The starting design was a 124-residue nanobody, modelled against the ribosomal processing cysteine protease Prp from Eubacteriales. It sat with all three CDR loops on a surface of helix and strand, where hydrophobic side chains lay among acidic ones. Every structure and change in binding described here was computed, and none was observed in an experiment.

Target sequence: MTTITYTEHDLVIDGHSGNPIVCTGISAISQMVANFVEERGWADVIVSDGHLEIRNVPDEHCGNALFQAMVIAFEDIAVQYPDCVKIVIE

Starting nanobody: QVQLQESGGGLVQTGGSLRLSCKASGRLYYLYARAWSRQAPGKQREFVASISTGGSRTYYSGSVKGRFTVSRDNAKETVYLQMNDLKPEDSAVYYCAAGRLGSGGEEDIEVDYWGRGTQVTVSS

Predicted structure:
Amino acid sequence: MTTITYTEHDLVIDGHSGNPIVCTGISAISQMVANFVEERGWADVIVSDGHLEIRNVPDEHCGNALFQAMVIAFEDIAVQYPDCVKIVIE
Amino acid sequence: QVQLQESGGGLVQTGGSLRLSCKASGRLYYLYARAWSRQAPGKQREFVASISTGGSRTYYSGSVKGRFTVSRDNAKETVYLQMNDLKPEDSAVYYCAAGRLGSGGEEDIEVDYWGRGTQVTVSS
């Protein structure tokens, strides 16, 4: 089970989904977003095995087009693979 | 956190139309799928319609499919329910909800927040 947790300024992706197709999809999307925000200095990125954090997104970037596209993509994966991915909003 | 405010309810004749609105307040509105449920007196609350975070996926109960349309305008932080061809059995308090899709299939939403509700009354 992969858990994707949203808070006001942070994103945490933790755990393995148990499905290689789902893991690949989450990894591709999350790495694209993480690289994008880190290169621009929008957020701090923390990576370890089975774990990704994007931290301290400033208010002017919360809910921008990049993050909206990411949220939609993760929702689509969670709907198609509900036993593999859980969305949490705190 | 997130507050939901329904509006647009009222009294309408059989065959008429109403448009309900549900405005969200809060910074995280774009993270939520949205839904409408309704409750008539003496009955359990029942699902009416839901819409995904981006608006591309919509789901309807069988009793309203073809008559009701759910939509969202994220720039206005608002979800709508267009109700056409209204029948007396549609009379209920309509509640909007914000939550997450996936927990029981695409037509189910794990509700995080409920609105206060708006009354719809359909006269014969």
């Amino acid at each position: 089970m992969t858990t994707i947790t949203y808070t006001e300024h942070d994103l945490v992706i933790d755990g393995h989904s148990g499905n290689p197709i789902v893991c690949t999809g989450i990894s591709a999307i999350s790495q694209m977003v993480a690289n994008f925000v880190e290169e621009r200095g929008w957020a701090d990125v923390i990576v370890s095995d089975g774990h990704l954090e994007i931290r301290n997104v400033p208010d002017e970037h919360c809910g921008n087009a990049l993050f909206q596209a990411m949220v939609i993509a993760f929702e689509d994966i969670a709907v198609q693979y509900p036993d593999c991915v859980k969305i949490v909003i705190e | 956190q997130v507050q939901l405010q329904e509006s647009g309810g009222g009294l309408v004749q059989t065959g008429g139309s109403l448009r309900l609105s549900c405005k969200a307040s809060g910074r995280l509105y774009y993270l939520y799928a949205r839904a409408w449920s309704r409750q008539a007196p003496g009955k359990q609350r029942e699902f009416v319609a839901s819409i995904s975070t981006g608006g591309s996926r919509t789901y309807y109960s069988g009793s309203v499919k073809g008559r009701f349309t759910v939509s969202r305008d994220n720039a206005k932080e608002t979800v709508y329910l267009q109700m056409n061809d209204l029948k007396p059995e549609d009379s209920a308090v309509y509640y909007c909800a914000a939550g997450r899709l996936g927990s029981g299939g695409e037509e189910d939403i794990e509700v995080d927040y409920w609105g206060r509700g708006t009354q719809v009354t359909v006269s014969s």

Residues are numbered sequentially along each chain, without an antibody scheme. In CDR1, Arg27 formed salt bridges with the target's Glu8 and Asp59, while Tyr30, Leu31 and Tyr32 covered a patch including the target's Tyr6, Val71 and Ile89. In CDR2, Thr53 and Arg57 met the target's helical Glu75 and Asp76, respectively. In CDR3, Arg100 lay along the target's strand at Ile87 and Ile89, and Leu101 rested on its helix. Each mutant was made from the working design, the best so far, and compared with it.

The first mutant had asparagine in place of Arg27, the partner of the target's Glu8 and Asp59, and lysine in place of Thr53, which touched the target's Val71 and hydrogen-bonded to Glu75 through both side chain and backbone. Predicted binding dropped sharply, and no reliable pose emerged. Asparagine cannot form salt bridges, and lysine may have been too long for the threonine's site; either could have been responsible.

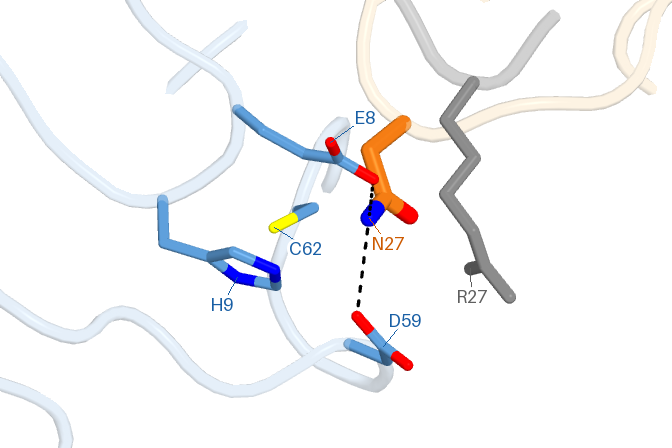
Asparagine in place of Arg27 near the target's Glu8, His9, Asp59 and Cys62, with the old side chain gray, the new one orange and target residues blue. Here and below, any dashes link polar atoms that lie close in one sampled model; the discussion ignores those that don't recur across predictions.

Next came isoleucine in place of Tyr32, which leaned on the target's Ile89, and valine in place of Arg100, which lay against Ile87 and Ile89 and hydrogen-bonded to the Ile87 backbone. This mutant was expected to bind less avidly than the working design. Both new residues kept the packing partners, but the hydrogen bond vanished, and the binder's Tyr30 and Leu31 also lost contacts. Shorter, branched side chains may have supported the neighbouring loop less well.

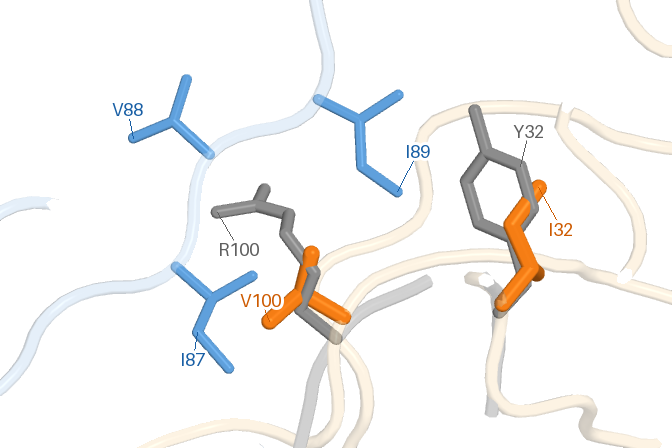
Valine in place of Arg100 and isoleucine in place of Tyr32, by the target's Ile87, Val88 and Ile89.

Lysine in place of Leu28 altered a CDR1 residue that rested against the target's Glu8. The prediction flagged it as probably indistinguishable from the working design. The lysine kept that contact and added a hydrogen bond to the backbone of the target's Glu90, perhaps too exposed to water to count for much. The edit was not kept.

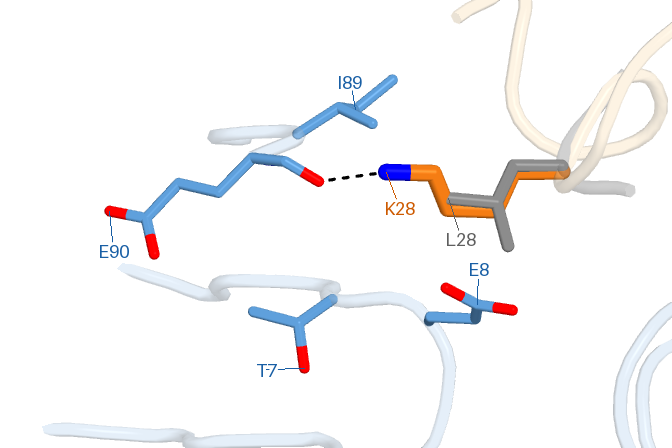
Lysine in place of Leu28, with the target's Thr7, Glu8, Ile89 and Glu90.

Lysine in place of Leu31 changed a side chain nestled among the target's Tyr6, Val71 and Ile89. All told, this variant was predicted to bind more weakly. Lys31 still reached Tyr6 and Val71 but lost Ile89, which the binder's Leu28 now touched. A charged tip was probably a poor match for so hydrophobic a site.

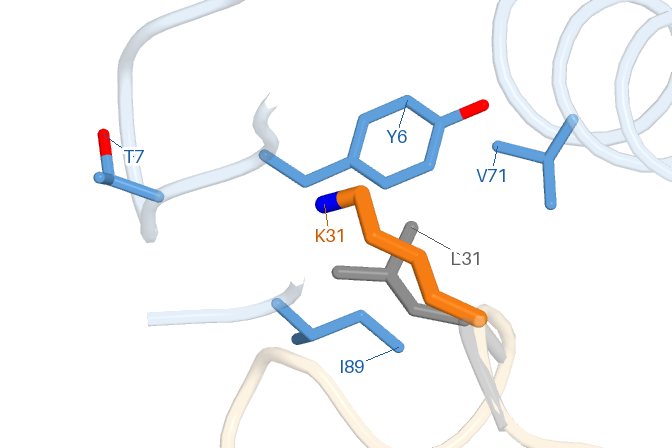
Lysine in place of Leu31, among the target's Tyr6, Thr7, Val71 and Ile89.

Proline in place of Ser52 affected a CDR2 residue that only grazed the target's Glu75. The modelled complex was likely far looser than with the working design, and the binder could not be placed with confidence. Proline restricts the backbone and removes its amide hydrogen, which may have distorted the loop beside the binder's Thr53.

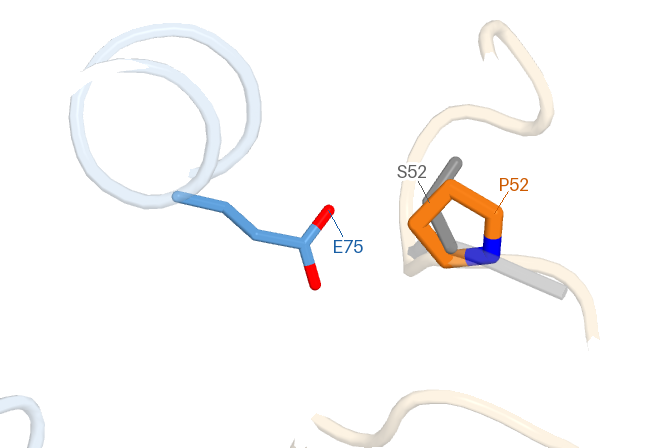
Proline in place of Ser52, near the target's Glu75.

Another mutant combined aspartate in place of Tyr29, a CDR1 residue that brushed the target's Gln68, with asparagine in place of Leu101, which lay on the target's Glu75 and Val79. Computed binding fell steeply, leaving no dependable pose. Added negative charge near an acidic surface and a polar group on a hydrophobic contact were both plausible causes.

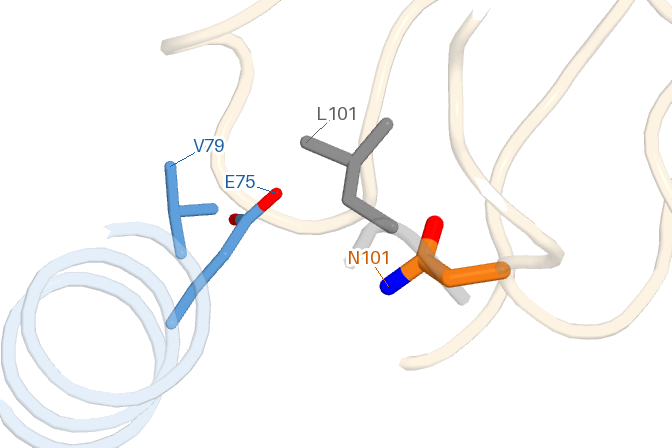
Asparagine in place of Leu101, by the target's Glu75 and Val79.

Lysine in place of Arg27, which bridged the target's Glu8 and Asp59, was paired with histidine in place of Ser52, at the fringe of the target's Glu75. The mutant was expected to bind less avidly. Lys27 held only Asp59, and His52 made glancing contact with Glu75 and Asp76. Arginine's broad guanidinium group may span two carboxylates better than an amine does, although the histidine could have shared the blame.

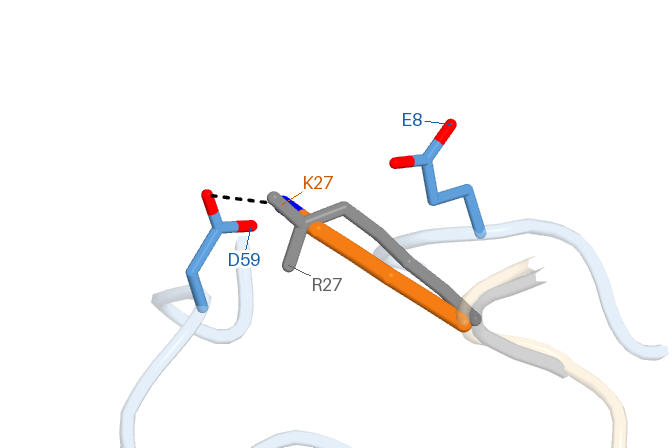
Lysine in place of Arg27, with the target's Glu8 and Asp59.

Isoleucine in place of Leu101 reshaped the side chain lying on the target's Glu75 and Val79. It was computed to be probably looser than the working design. Ile101 retained Val79 but not Glu75. Since the two amino acids are isomers, shape apparently mattered as well as hydrophobicity.

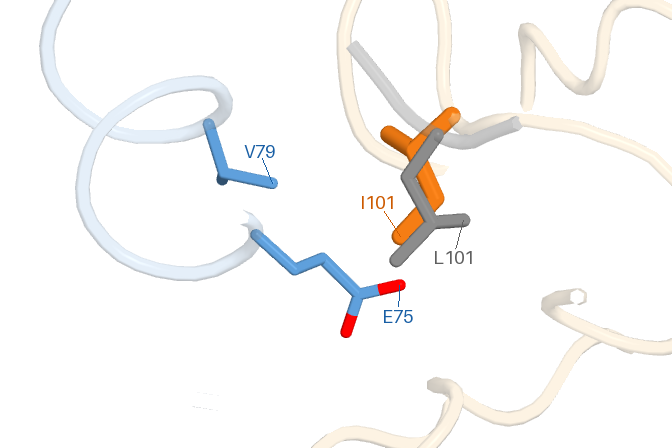
Isoleucine in place of Leu101, beside the target's Glu75 and Val79.

Lysine in place of Leu28, next to the target's Glu8, returned with glycine in place of Tyr30, which covered the target's Gly63, Gln68 and Val71 and hydrogen-bonded to the Gly63 backbone. Overall, the variant bound more weakly in the prediction. The pose shifted, and Gly30 scarcely reached Gln68. Lys28 paired with the target's Asp59, while the binder's Arg27 lost its salt bridges and Thr53 its packing on Glu75. As the lysine alone had been neutral, the missing aromatic ring was the likelier cause.

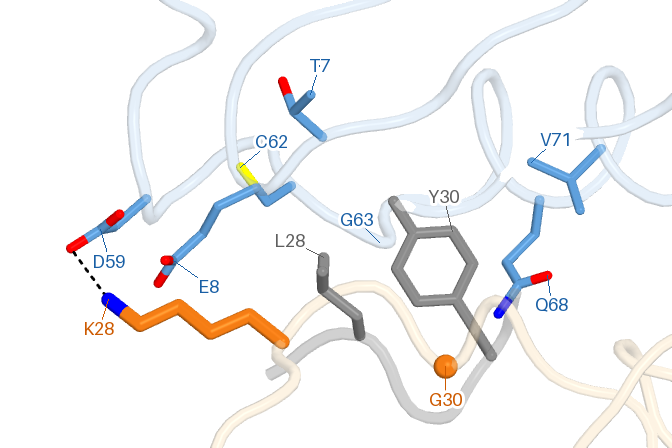
Glycine in place of Tyr30 and lysine in place of Leu28, with target residues including Glu8, Asp59, Gly63, Gln68 and Val71.

Phenylalanine in place of Leu28, which touched the target's Glu8, was then combined with isoleucine in place of Leu101, which touched its Glu75 and Val79. The predicted complex was likely looser than with the working design. Phe28 reached the target's Thr7 as well as Glu8, and this time Ile101 kept both partners. These contacts did not explain the loss, though the isoleucine had already been unfavorable alone.

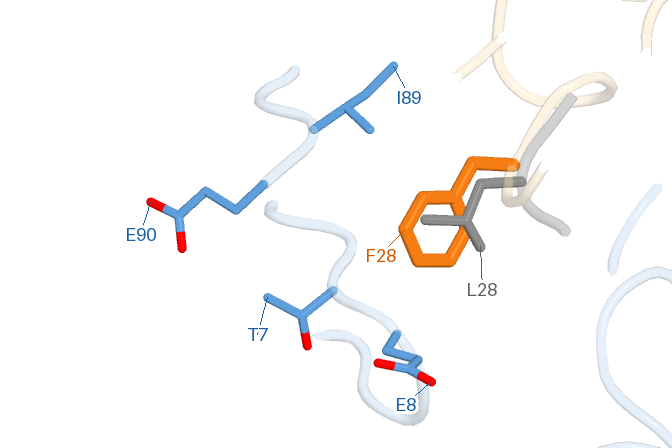
Phenylalanine in place of Leu28, near the target's Thr7, Glu8, Ile89 and Glu90.

Methionine in place of Glu106 changed a CDR3 residue with no lasting contact with the target. Predicted binding dropped. The methionine made no stable contact either, so the interface offered no explanation.

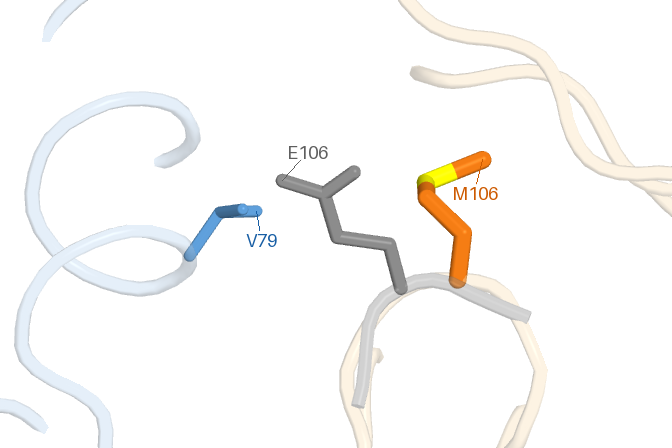
Methionine in place of Glu106, shown with the target's Val79.

Glycine in place of Ser52, which skimmed the target's Glu75, came together with glycine in place of Glu106, which had no regular partner. This mutant was expected to bind more avidly, and it became the working design. Contacts at both positions were essentially unchanged. Glycine may have let the loops settle more comfortably, but neither edit could be credited separately. Simply removing the charge at 106 had not helped when methionine was used.

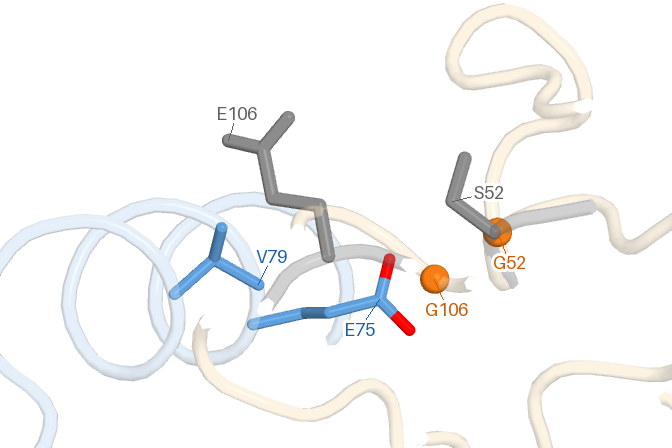
Glycine in place of both Ser52 and Glu106, with the target's Glu75 and Val79.

On this background, alanine in place of Gly52, at the edge of the target's Glu75, accompanied tyrosine in place of Thr53, which touched the target's Val71 and hydrogen-bonded to Glu75. The pair was flagged as probably far looser in the model, which found no convincing pose. A large ring may not have fitted where threonine lay close against the helix, though the alanine's part was unresolved.

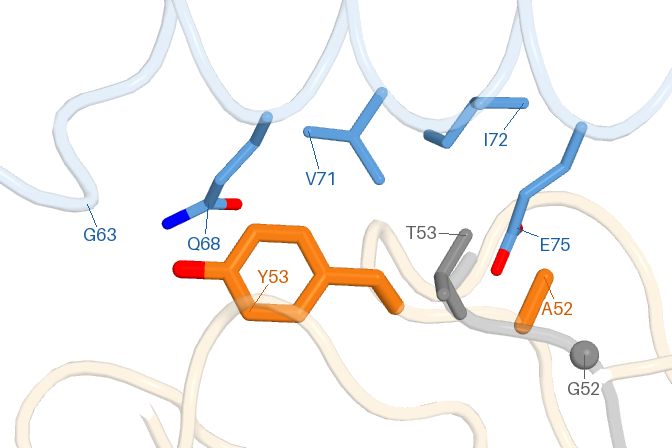
Tyrosine in place of Thr53 and alanine in place of Gly52, with target residues including Gln68, Val71, Ile72 and Glu75.

Glycine in place of Leu101 removed the side chain resting on the target's Glu75 and Val79. On balance, the variant was predicted to bind much more weakly. Gly101 hardly met Val79, the binder's Arg100 lost its hold on the target's Ile87, and the binder's Ser103 came away from the target's Pro82. The leucine appeared to anchor this whole stretch of CDR3.

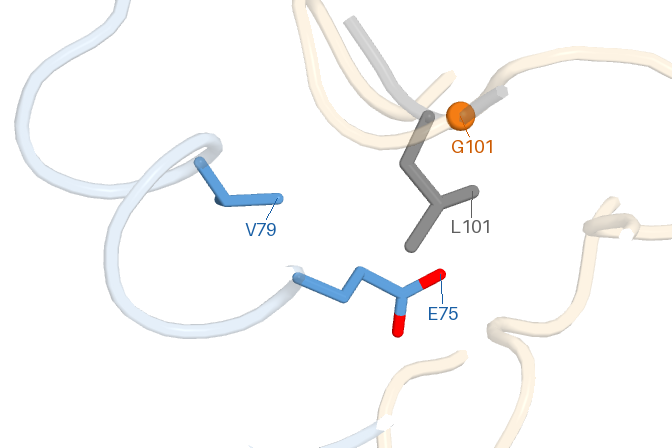
Glycine in place of Leu101, near the target's Glu75 and Val79.

Lysine in place of Leu28 was tried again, now with aspartate in place of Ser56 in CDR2; in the current working design, neither old residue touched the target consistently. The computed complex was likely tighter, and both edits were carried forward. Lys28 lay against the target's Glu8 and hydrogen-bonded to the Glu90 backbone, while Asp56 found no steady partner. Those same lysine contacts had brought no gain earlier, so the benefit could have come from the aspartate, the changed background or the combination.

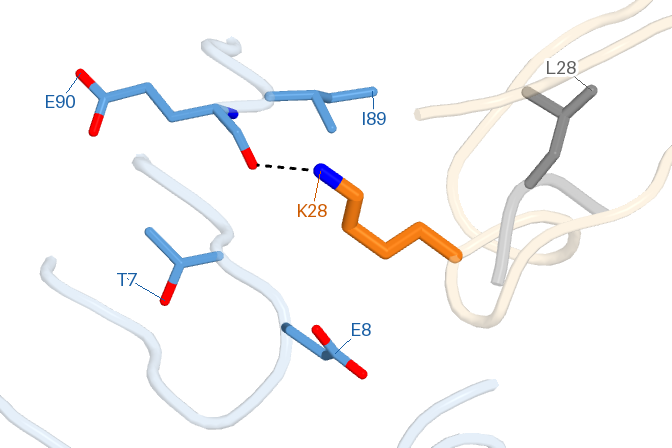
Lysine in place of Leu28, beside the target's Thr7, Glu8, Ile89 and Glu90.

Aspartate in place of Ala33 in CDR1 and phenylalanine in place of Tyr59 in CDR2 changed residues that lightly touched the target's Glu75 and Val79, respectively. Predicted binding dropped greatly, with no trustworthy pose. A carboxylate near Glu75 may have been repelled, although loss of the tyrosine hydroxyl could not be ruled out.

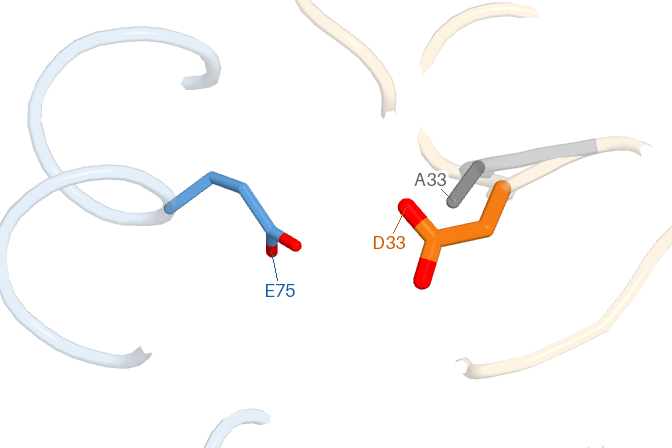
Aspartate in place of Ala33, near the target's Glu75.

Glutamine in place of Tyr29 altered a residue that by now had no persistent contact with the target. The mutant was expected to bind more avidly and became the working design. Gln29 also stayed clear of the target, but its neighbours adjusted: Arg27 gained packing on the target's Cys62, Tyr30 lost its hydrogen bond to Gly63, and Leu31 left Val71. The effect was presumably indirect, and this mixed exchange did not clearly account for it.

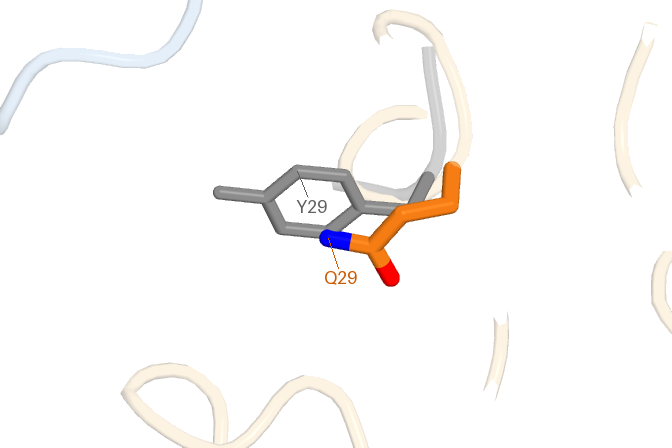
Glutamine in place of Tyr29, with no target residue close enough to be drawn.

Threonine in place of Leu31, which now lay on the target's Tyr6 and Ile89, was paired with leucine in place of Gly102, a CDR3 residue just brushing the target's Val79. The prediction marked this as probably looser. Thr31 kept only Tyr6, and Leu102 gained nothing. The binder's Arg27 traded its salt bridge with the target's Glu8 for hydrogen bonds to His9 and the Glu8 backbone. As with lysine at 31, a polar replacement lost Ile89, a plausible cause, though the second edit may have contributed.

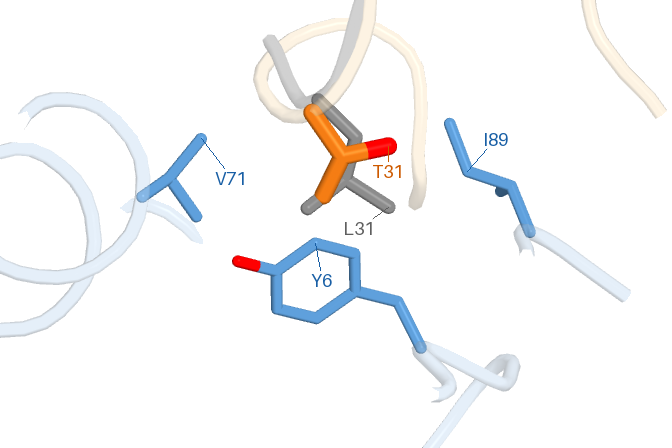
Threonine in place of Leu31, with the target's Tyr6, Val71 and Ile89.

Glutamate in place of Arg27, which paired with the target's Glu8 and Asp59 and touched Cys62, was combined with proline in place of Thr53, the partner of the target's Val71 and Glu75. All told, predicted binding was far weaker, and no credible pose remained. Glutamate would face like charges, and proline could donate no hydrogen bond to Glu75, so either edit might have sufficed.

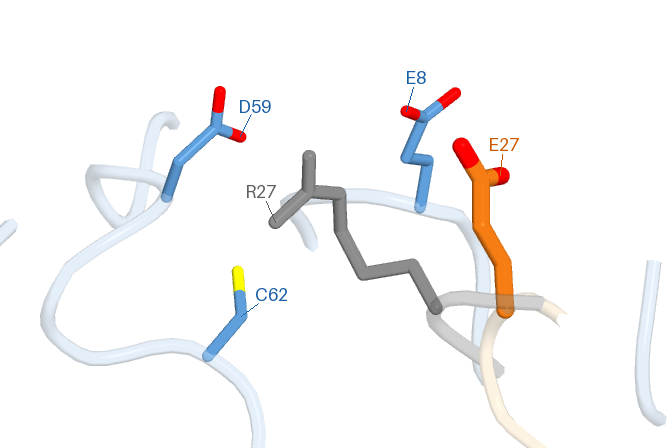
Glutamate in place of Arg27, near the target's Glu8, Asp59 and Cys62.

The best design overall thus carried lysine in place of Leu28, glutamine in place of Tyr29, glycine in place of both Ser52 and Glu106, and aspartate in place of Ser56. It had a confidently modelled interface and was predicted to bind far better than the starting design.

Final nanobody: QVQLQESGGGLVQTGGSLRLSCKASGRKQYLYARAWSRQAPGKQREFVASIGTGGDRTYYSGSVKGRFTVSRDNAKETVYLQMNDLKPEDSAVYYCAAGRLGSGGGEDIEVDYWGRGTQVTVSS

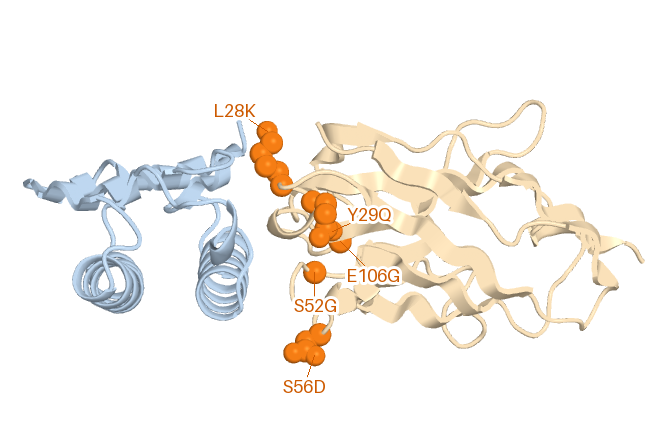
The whole final complex, with the target pale blue, the binder pale orange and side chains that differ from the start as orange spheres.

Against this target, the predictions favored keeping the central contacts and adjusting their surroundings. On the binder, that meant arginine at 27 for the target's Glu8 and Asp59, an aromatic ring at 30 over Gly63, Phe67, Gln68 and Val71, leucine at 31 for Tyr6 and Ile89, and leucine at 101 for Glu75 and Val79. Small, hydrogen-bonding Thr53 at the target's Glu75, and Tyr32 and Arg100 along its strand, also seemed worth keeping, though they were changed only in paired edits. Arg57, paired with the target's Asp76, was never varied.

The predicted gains came at the margins, with glycines at binder positions 52 and 106 together, Lys28 with Asp56, and Gln29 alone. The predictions disfavored polar residues at the hydrophobic contacts, stripping the side chain from 30 or 101, proline or added bulk at 52 and 53, and acidic side chains aimed directly at the target's own carboxylates.